Student: The target is BolA-like protein 2 from Neognathae birds, possibly just one domain of it: MLCFNFRLGTHKAQRRAEVTQAEAEMEPPTAEELRLRLQERLQAEHVEVQDSPQLCQGSFRVFVVSGIFRGLKTLQRHRLVNEALKEELGRIHALEQRTLTPEQWEAERGSLA

The starting binder is an antibody Fv: VH: QVQLVQSGAEVKKPGSSVKVSCKASGYSFSIQILHWVRQAPGQGLEWIGVIIALVDKTAYNQKFKGRATITADKSTSTAYMELSSLRSEDTAVYYCARPPPPDYIGSYSFDVWGQGTLVTVSS VL: QIQLTQSPSSLSASVGDRVTITCSASSSVSRFYWYQQKPGKAPKAWIYKASNLASGVPSRFSGSGSGTDYTLTISSLQPEDFATYYCQQNDFDDNTFGGGTKVEIK

This is the structural model for those sequences.
């Protein structure tokens, strides 16, 4: 059972688009487990993790706001997120990520105010 | 278990440059974040800058911007801090420091420190 | 750049005294730490995230605060607590230490 992940600006090396059958049989991490990991390892000010079971089990969308992303292009930000989740990636089938700096996050929230 | 070992003490003349090394051992980290901090004799701690080796990102205290250069060699797990245009007030112990291993909960504190490198700038 | 002002810069106290050290930030900070340093040694992480004791730190130490105002308290000072304590804020690109508070025997 392969999950397919469509995202503009997503990392091309989505590790788990080609997850082996044996790894797909492992219990996926919980959304809270991923949130805590991202928060700690990326010093994130804000993290949201959504479990997307309608795509397939072990599919997640993560939203991360961190100062660690300042001056980084999207590919570099995705490398940091993937590395922060390195130990969990074997249990993740698909990962969609959105990464903002605190300044980018404030600008988005300011347009809503 | 993570250890940071720095290069030895140096004596420099004003106007020259110094390059201090900091070698990490004990673990393979996925994100290698390394900070540099100095302490002049009898004075407090002063942050110089940081490198995130995985993505070659650096950031500096504005006081040192233009004089400090932080680099890393991932193949040897060694970071370097170079300070140019040295003055007598740059005499200090220079430390590298890092957060604990990824499995240590709740910390981006500088938990692991190198032994320090005394740099003396005198005419 | 955020500035941290520690008070006092030094204090003298007796074993058994309650000691309080304050640190004020020029603007609100979210990641706040304390370090202990003894002469000739590198600093040690002491309190992380404002109120959590690092491993091996005695329970007589406590930290509190949020926003701009933070405190470190030693409920009953012991001989081994004579050291310099530094506060720090840490946001990758913007890191600041306080000036330090030297705690000396009276």
């Amino acid at each position: 059972m392969l999950c397919f992940n469509f995202r503009l600006g997503t990392h091309k090396a989505q590790r788990r688009a080609e997850v082996t059958q044996a790894e797909a049989e492992m219990e996926p991490p919980t959304a809270e487990e991923l949130r805590l990991r991202l928060q700690e390892r990326l010093q994130a000010e804000h993290v949201e993790v959504q479990d997307s079971p309608q795509l397939c089990q072990g599919s997640f969308r993560v939203f991360v706001v961190s100062g660690i992303f300042r001056g980084l292009k999207t590919l570099q930000r995705h490398r940091l997120v993937n590395e922060a989740l390195k130990e969990e990636l074997g249990r993740i089938h698909a990962l969609e990520q959105r990464t903002l700096t605190p300044e980018q996050w404030e600008a988005e929230r300011g347009s809503l105010a | 278990q993570v250890q940071l070992v720095q290069s030895g003490a140096e004596v420099k003349k004003p106007g020259s440059s110094v390059k201090v090394s900091c070698k990490a051992s004990g673990y393979s980290f996925s994100i290698q974040i390394l900070h540099w901090v100095r302490q002049a004799p009898g004075q407090g701690l002063e942050w110089i800058g940081v490198i995130i080796a995985l993505v070659d990102k650096t950031a500096y205290n504005q006081k040192f911007k233009g004089r400090a250069t932080i680099t890393a060699d991932k193949s040897t797990s060694t970071a370097y801090m170079e300070l140019s245009s040295l003055r007598s007030e740059d005499t200090a112990v220079y430390y590298c420091a890092r957060p604990p291993p990824p499995d240590y909960i709740g910390s981006y504190s500088f938990d692991v420190w190198g032994q320090g490198t005394l740099v003396t700038v005198s005419s | 750049q955020i500035q941290l002002t520690q008070s006092p810069s030094s204090l003298s106290a007796s074993v058994g005294d309650r000691v309080t050290i304050t640190c004020s930030a020029s603007s609100s900070v979210s990641r706040f730490y304390w370090y202990q340093q003894k002469p000739g040694k590198a600093p040690k992480a002491w309190i992380y995230k404002a109120s959590n004791l690092a491993s091996g730190v005695p329970s007589r130490f406590s930290g509190s605060g949020s926003g701009t105002d933070y405190t470190l308290t030693i409920s009953s000072l012991q001989p081994e607590d004579f050291a310099t304590y530094y506060c720090q804020q840490n946001d990758f690109d913007d890191n600041t230490f306080g000036g330090g508070t030297k705690v000396e025997i009276k």

Where does it sit?

Tutor: On a mostly helical patch that includes R41, I68, L80 and E83, with Q43 and R70 in loops. Target residues have no prefix, while H: and L: mark the binder's heavy and light chains, each numbered sequentially. All structures and outcomes here are predicted rather than measured.

Student: What do H:I52L, H:K57N and H:D103Y do together?

Tutor: That variant scores far below the start, which remains the template, our best design so far. In the template's CDR-H2, H:I52 rests against I68 and H:K57 hydrogen-bonds to the backbone of I68 and R70, while H:D103 in CDR-H3 has no stable contact. Shortening the lysine may cost those bonds, but the variant cannot be placed reliably.

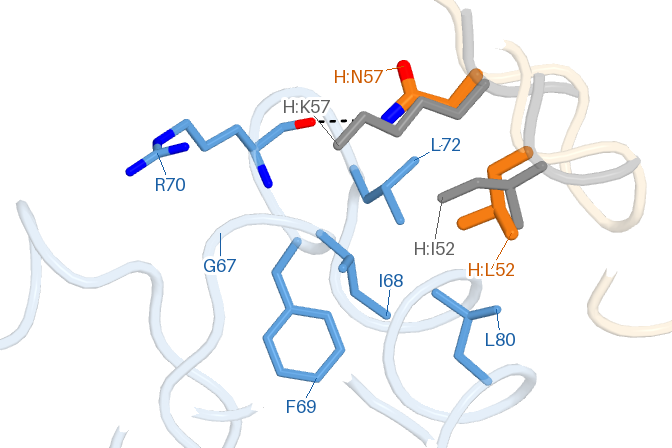
H:K57N and H:I52L near I68, R70 and L80, with old side chains gray, new ones orange and target residues blue. Here and below, any dashes link polar atoms that lie close in one sampled model; the text counts only contacts that most of the models share.

Student: And H:P102S with L:R31W and L:F92M?

Tutor: Far below the template too, with no dependable pose. Originally H:P102 lies against R41, L:R31 bonds to the Q43 backbone, and L:F92 covers Q43 and I68. Three contacting residues change at once, so none can be singled out.

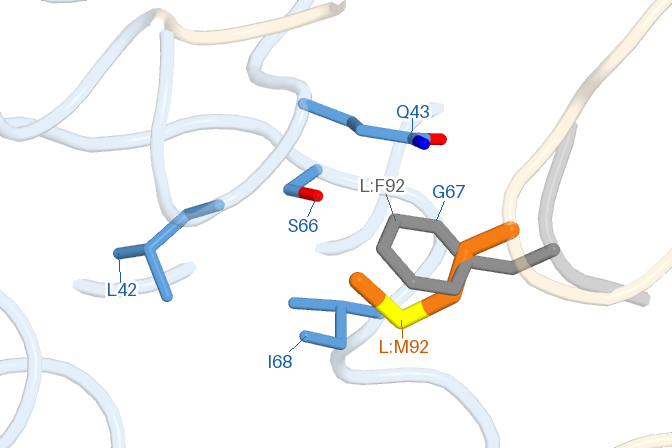
L:F92M near Q43 and I68, overlaid on the template's pose.

Student: How about H:V55F and L:D93G?

Tutor: The pair scores far below the template. H:V55 fits among L72, Q76 and L80, and L:D93 forms a salt bridge with R70. Phenylalanine may crowd that spot and glycine removes the charge, though the new placement is too uncertain to check.

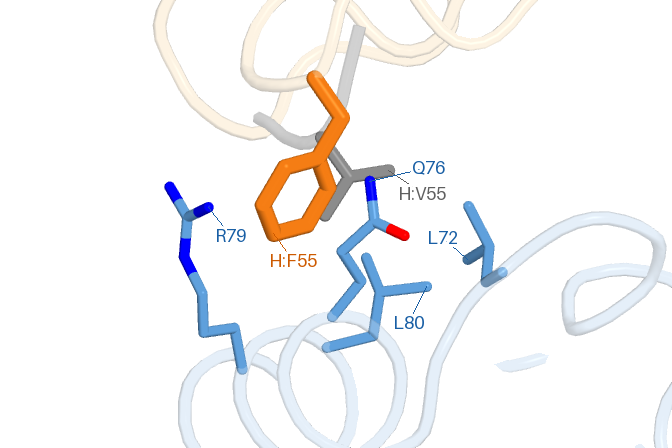
H:V55F near L72, Q76 and L80, overlaid on the template's pose.

Student: What comes of H:D111Y and L:N90D?

Tutor: This variant scores above the template and replaces it. Neither original residue, in CDR-H3 and CDR-L3 respectively, holds a steady contact. Afterwards H:Y111 still has none, and L:D90 only grazes Q43. Elsewhere H:L54 gains packing against R79 while H:Y108 loses it against Q43. These contacts don't clearly explain the gain.

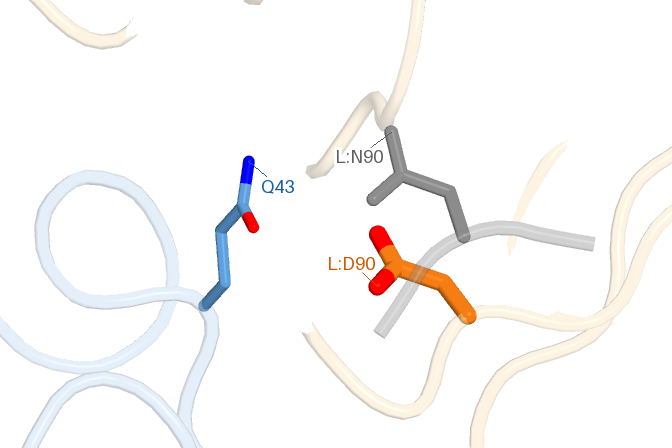
L:N90D beside Q43.

Student: What about H:K57N with H:I105L?

Tutor: It scores below the template. H:K57 now bonds to the backbone of G67, I68 and R70, whereas asparagine keeps only the R70 bond and the packing against L72. H:L105 merely brushes R37 and E40. Lysine's reach and charge probably suit those backbone carbonyls better, though the edit isn't isolated.

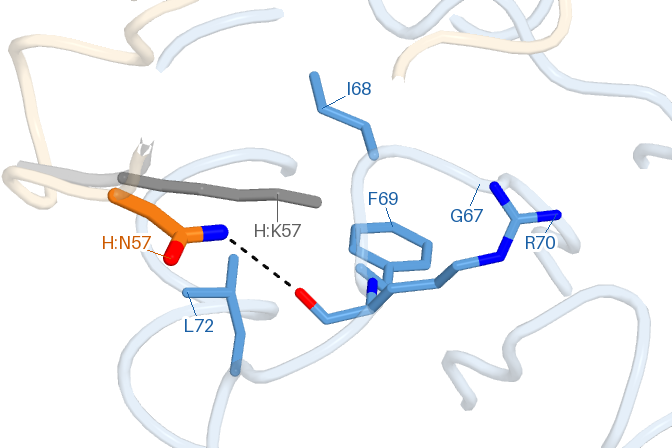
H:K57N beside G67, I68, R70 and L72.

Student: And H:I31Y with H:I33D, in CDR-H1?

Tutor: Their score falls far below the template's. H:I31 sits against E83 and A84, and H:I33 lightly touches R41 and I68. No trustworthy pose emerges, but added bulk against the helix or a charge near nonpolar I68 could be responsible.

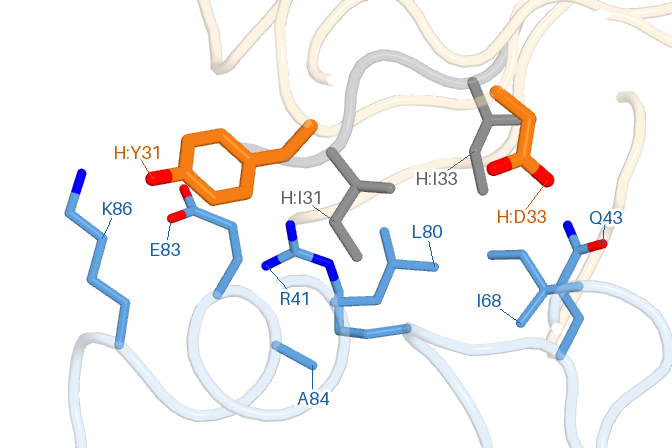
H:I31Y and H:I33D near R41, I68, E83 and A84, overlaid on the template's pose.

Student: How do H:L54M, H:D103T and H:S107E fare?

Tutor: They score below the template. Methionine keeps leucine's packing against R79 and E83 but loses L80 and the backbone hydrogen bond to R79. H:T103 gains contact with E87, and H:E107 presses on Q39 and E40, which serine only skims. Bringing two glutamates together may outweigh the added contacts.

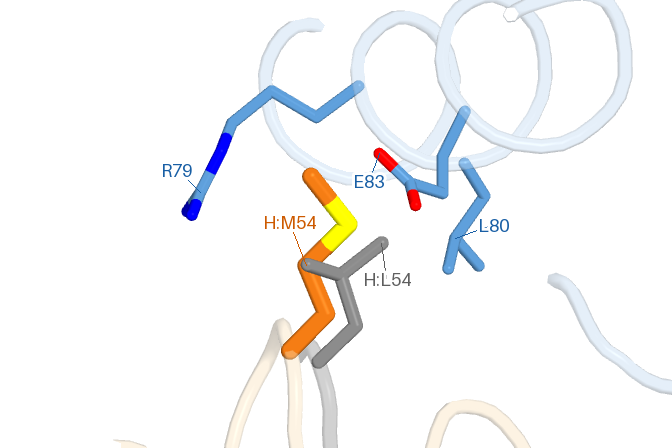
H:L54M beside R79, L80 and E83.

Student: And H:L54M and H:D103T with H:P99Y?

Tutor: That combination scores above the template, and all three edits carry forward. Where proline hardly reaches Q43, H:Y99 in CDR-H3 lies against it and bonds to the E40 backbone. H:M54 retains the R79 bond, H:T103 has no stable contact, and H:F29 gains R41, E83 and A84. Compared with the previous variant, the benefit could come from adding tyrosine, omitting glutamate, or both.

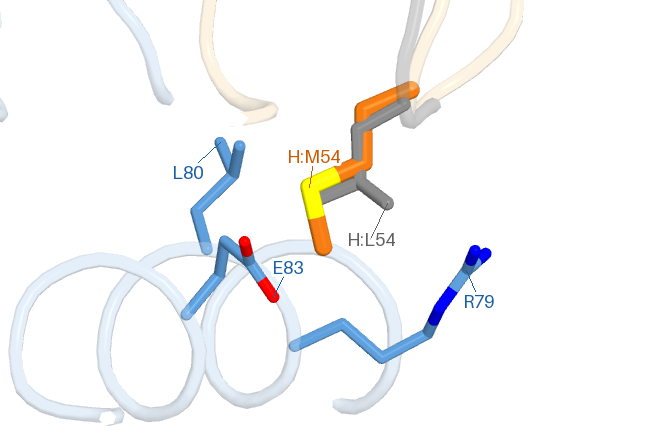
H:L54M in this variant, with R79, L80 and E83.

Student: What happens with H:I52L and L:D91Q?

Tutor: Scoring above the template, this variant takes its place. H:L52 meets L80, where isoleucine meets I68. L:Q91 gives up a salt bridge to R70 but keeps its backbone hydrogen bond. H:M54 also picks up L80, and H:Y111 bonds to Q43 as L:Y33 lets go of it. Better nonpolar cover of L80 may offset the losses, but neither edit is tested alone.

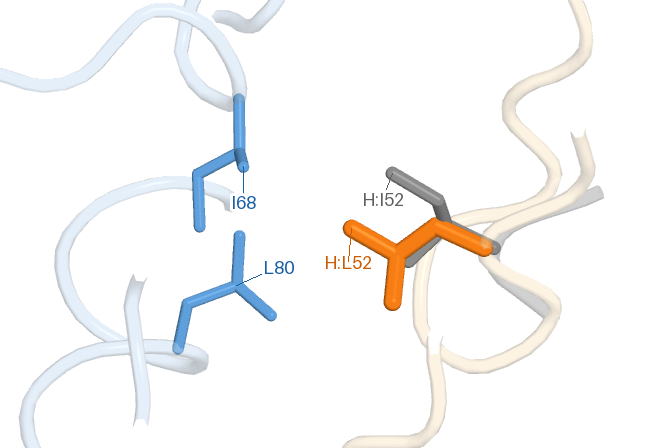
H:I52L with I68 and L80.

Student: What about H:S109P and L:K49E?

Tutor: They score far below the template, and the pose is unresolved. H:S109 only grazes E40, and L:K49, paired with E40 at the start, has no steady contact in this template. The contacts therefore say little. Proline might distort CDR-H3, or glutamate might repel E40.

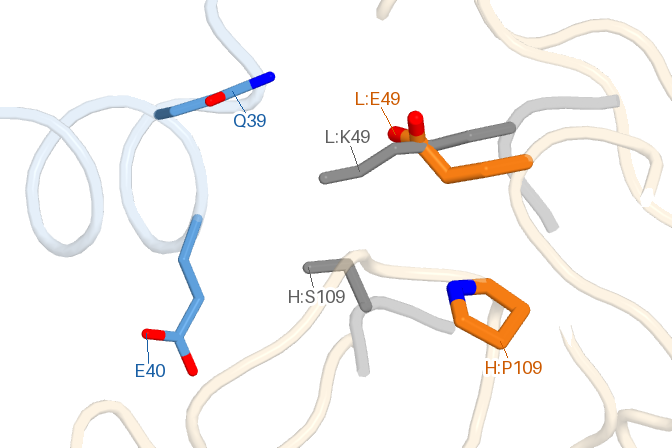
L:K49E and H:S109P near Q39 and E40.

Student: And H:K57W with L:R31Y?

Tutor: Again far below the template, without a reliable placement. H:K57 bonds to the I68 and R70 backbone, and L:R31 in CDR-L1 leans on Q43. Both flexible, positive side chains become aromatic, and tryptophan probably cannot reproduce lysine's bonds.

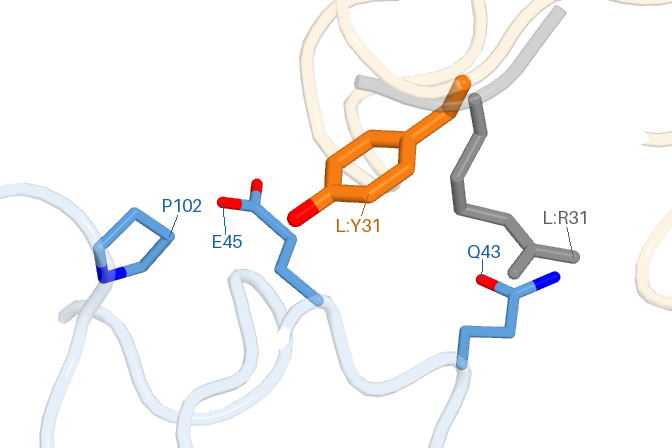
L:R31Y near Q43 and E45, overlaid on the template's pose.

Student: How does H:V55Y with H:S109R do?

Tutor: It scores far below the template. Valine touches L72 and L80, while tyrosine keeps L72 but trades L80 for packing and a hydrogen bond at Q76. H:R109 remains marginal, near L36 and E40. The bonds from H:K57 to I68, H:Y99 to E40 and L:S30 to E45 disappear, suggesting that the larger residues unsettle the wider interface.

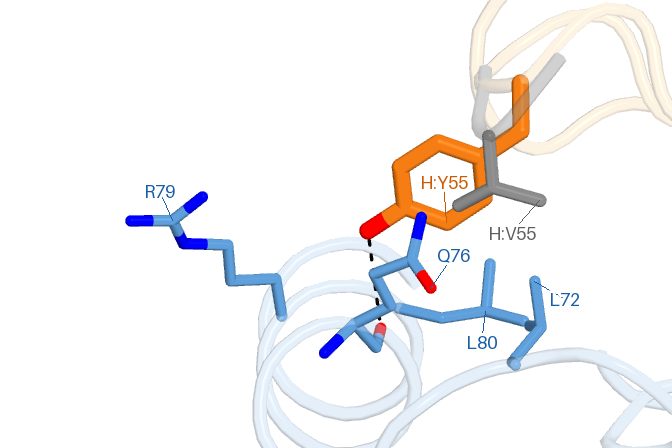
H:V55Y among L72, Q76, R79 and L80.

Student: What do H:K57I and L:F92Y give?

Tutor: A score far below the template's. Isoleucine's side chain cannot make lysine's hydrogen bonds, and tyrosine adds a hydroxyl where L:F92 lies against G67 and I68. Either could matter, since the variant's pose is uncertain.

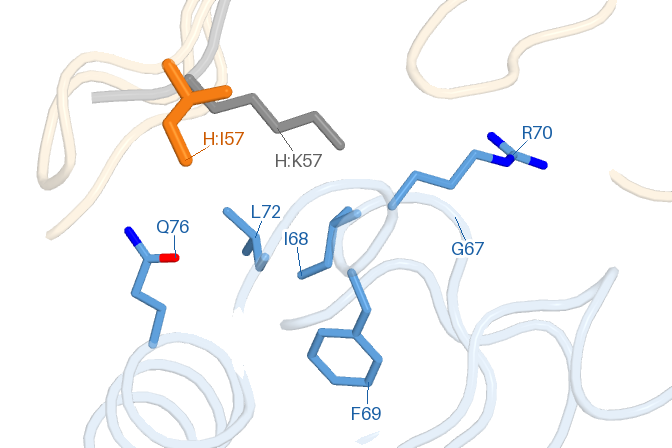
H:K57I near I68, R70 and L72, overlaid on the template's pose.

Student: And H:S28R with H:S30R?

Tutor: These score far below the template. In CDR-H1, H:S28 brushes K86 and H:S30 hydrogen-bonds to E83, but neither arginine finds a lasting contact. The binder shifts, losing the bonds from H:Y99 to E40 and H:Y111 to Q43. This edge may need small residues.

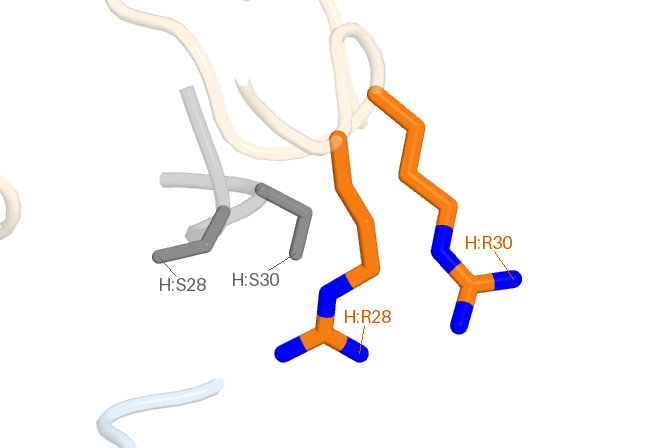
H:S30R and H:S28R, with the template overlaid on the new pose and no target residue close enough to draw.

Student: Which design is best overall?

Tutor: The one carrying H:I52L, H:L54M, H:P99Y, H:D103T, H:D111Y, L:N90D and L:D91Q. It scores far above the start, with a confidently predicted interface: VH: QVQLVQSGAEVKKPGSSVKVSCKASGYSFSIQILHWVRQAPGQGLEWIGVILAMVDKTAYNQKFKGRATITADKSTSTAYMELSSLRSEDTAVYYCARYPPPTYIGSYSFYVWGQGTLVTVSS VL: QIQLTQSPSSLSASVGDRVTITCSASSSVSRFYWYQQKPGKAPKAWIYKASNLASGVPSRFSGSGSGTDYTLTISSLQPEDFATYYCQQDQFDDNTFGGGTKVEIK

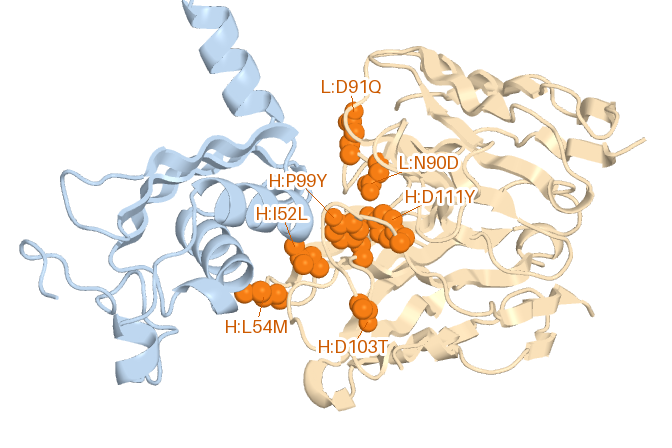
The final complex, with the target pale blue, the binder pale orange and side chains that differ from the start as orange spheres.

Student: So what does this target want from a binder?

Tutor: The predictions favor nonpolar side chains of moderate size around L80, supplied by H:I31, H:L52, H:M54 and H:V55, plus L:F92 against G67 and I68. Around E40 and Q43, they favor designs with the hydrogen-bonding tyrosines H:Y99 and H:Y111. The polar anchors are long H:K57 at the I68 and R70 backbone, acidic L:D93 at R70, and small H:S30 and L:S30 at E83 and E45 respectively.

Because the edits come in groups, the cautions are inferences. The predictions disfavor replacing H:K57, putting aromatic rings at H:V55, crowding CDR-H1 with large residues, and adding negative charge near E40.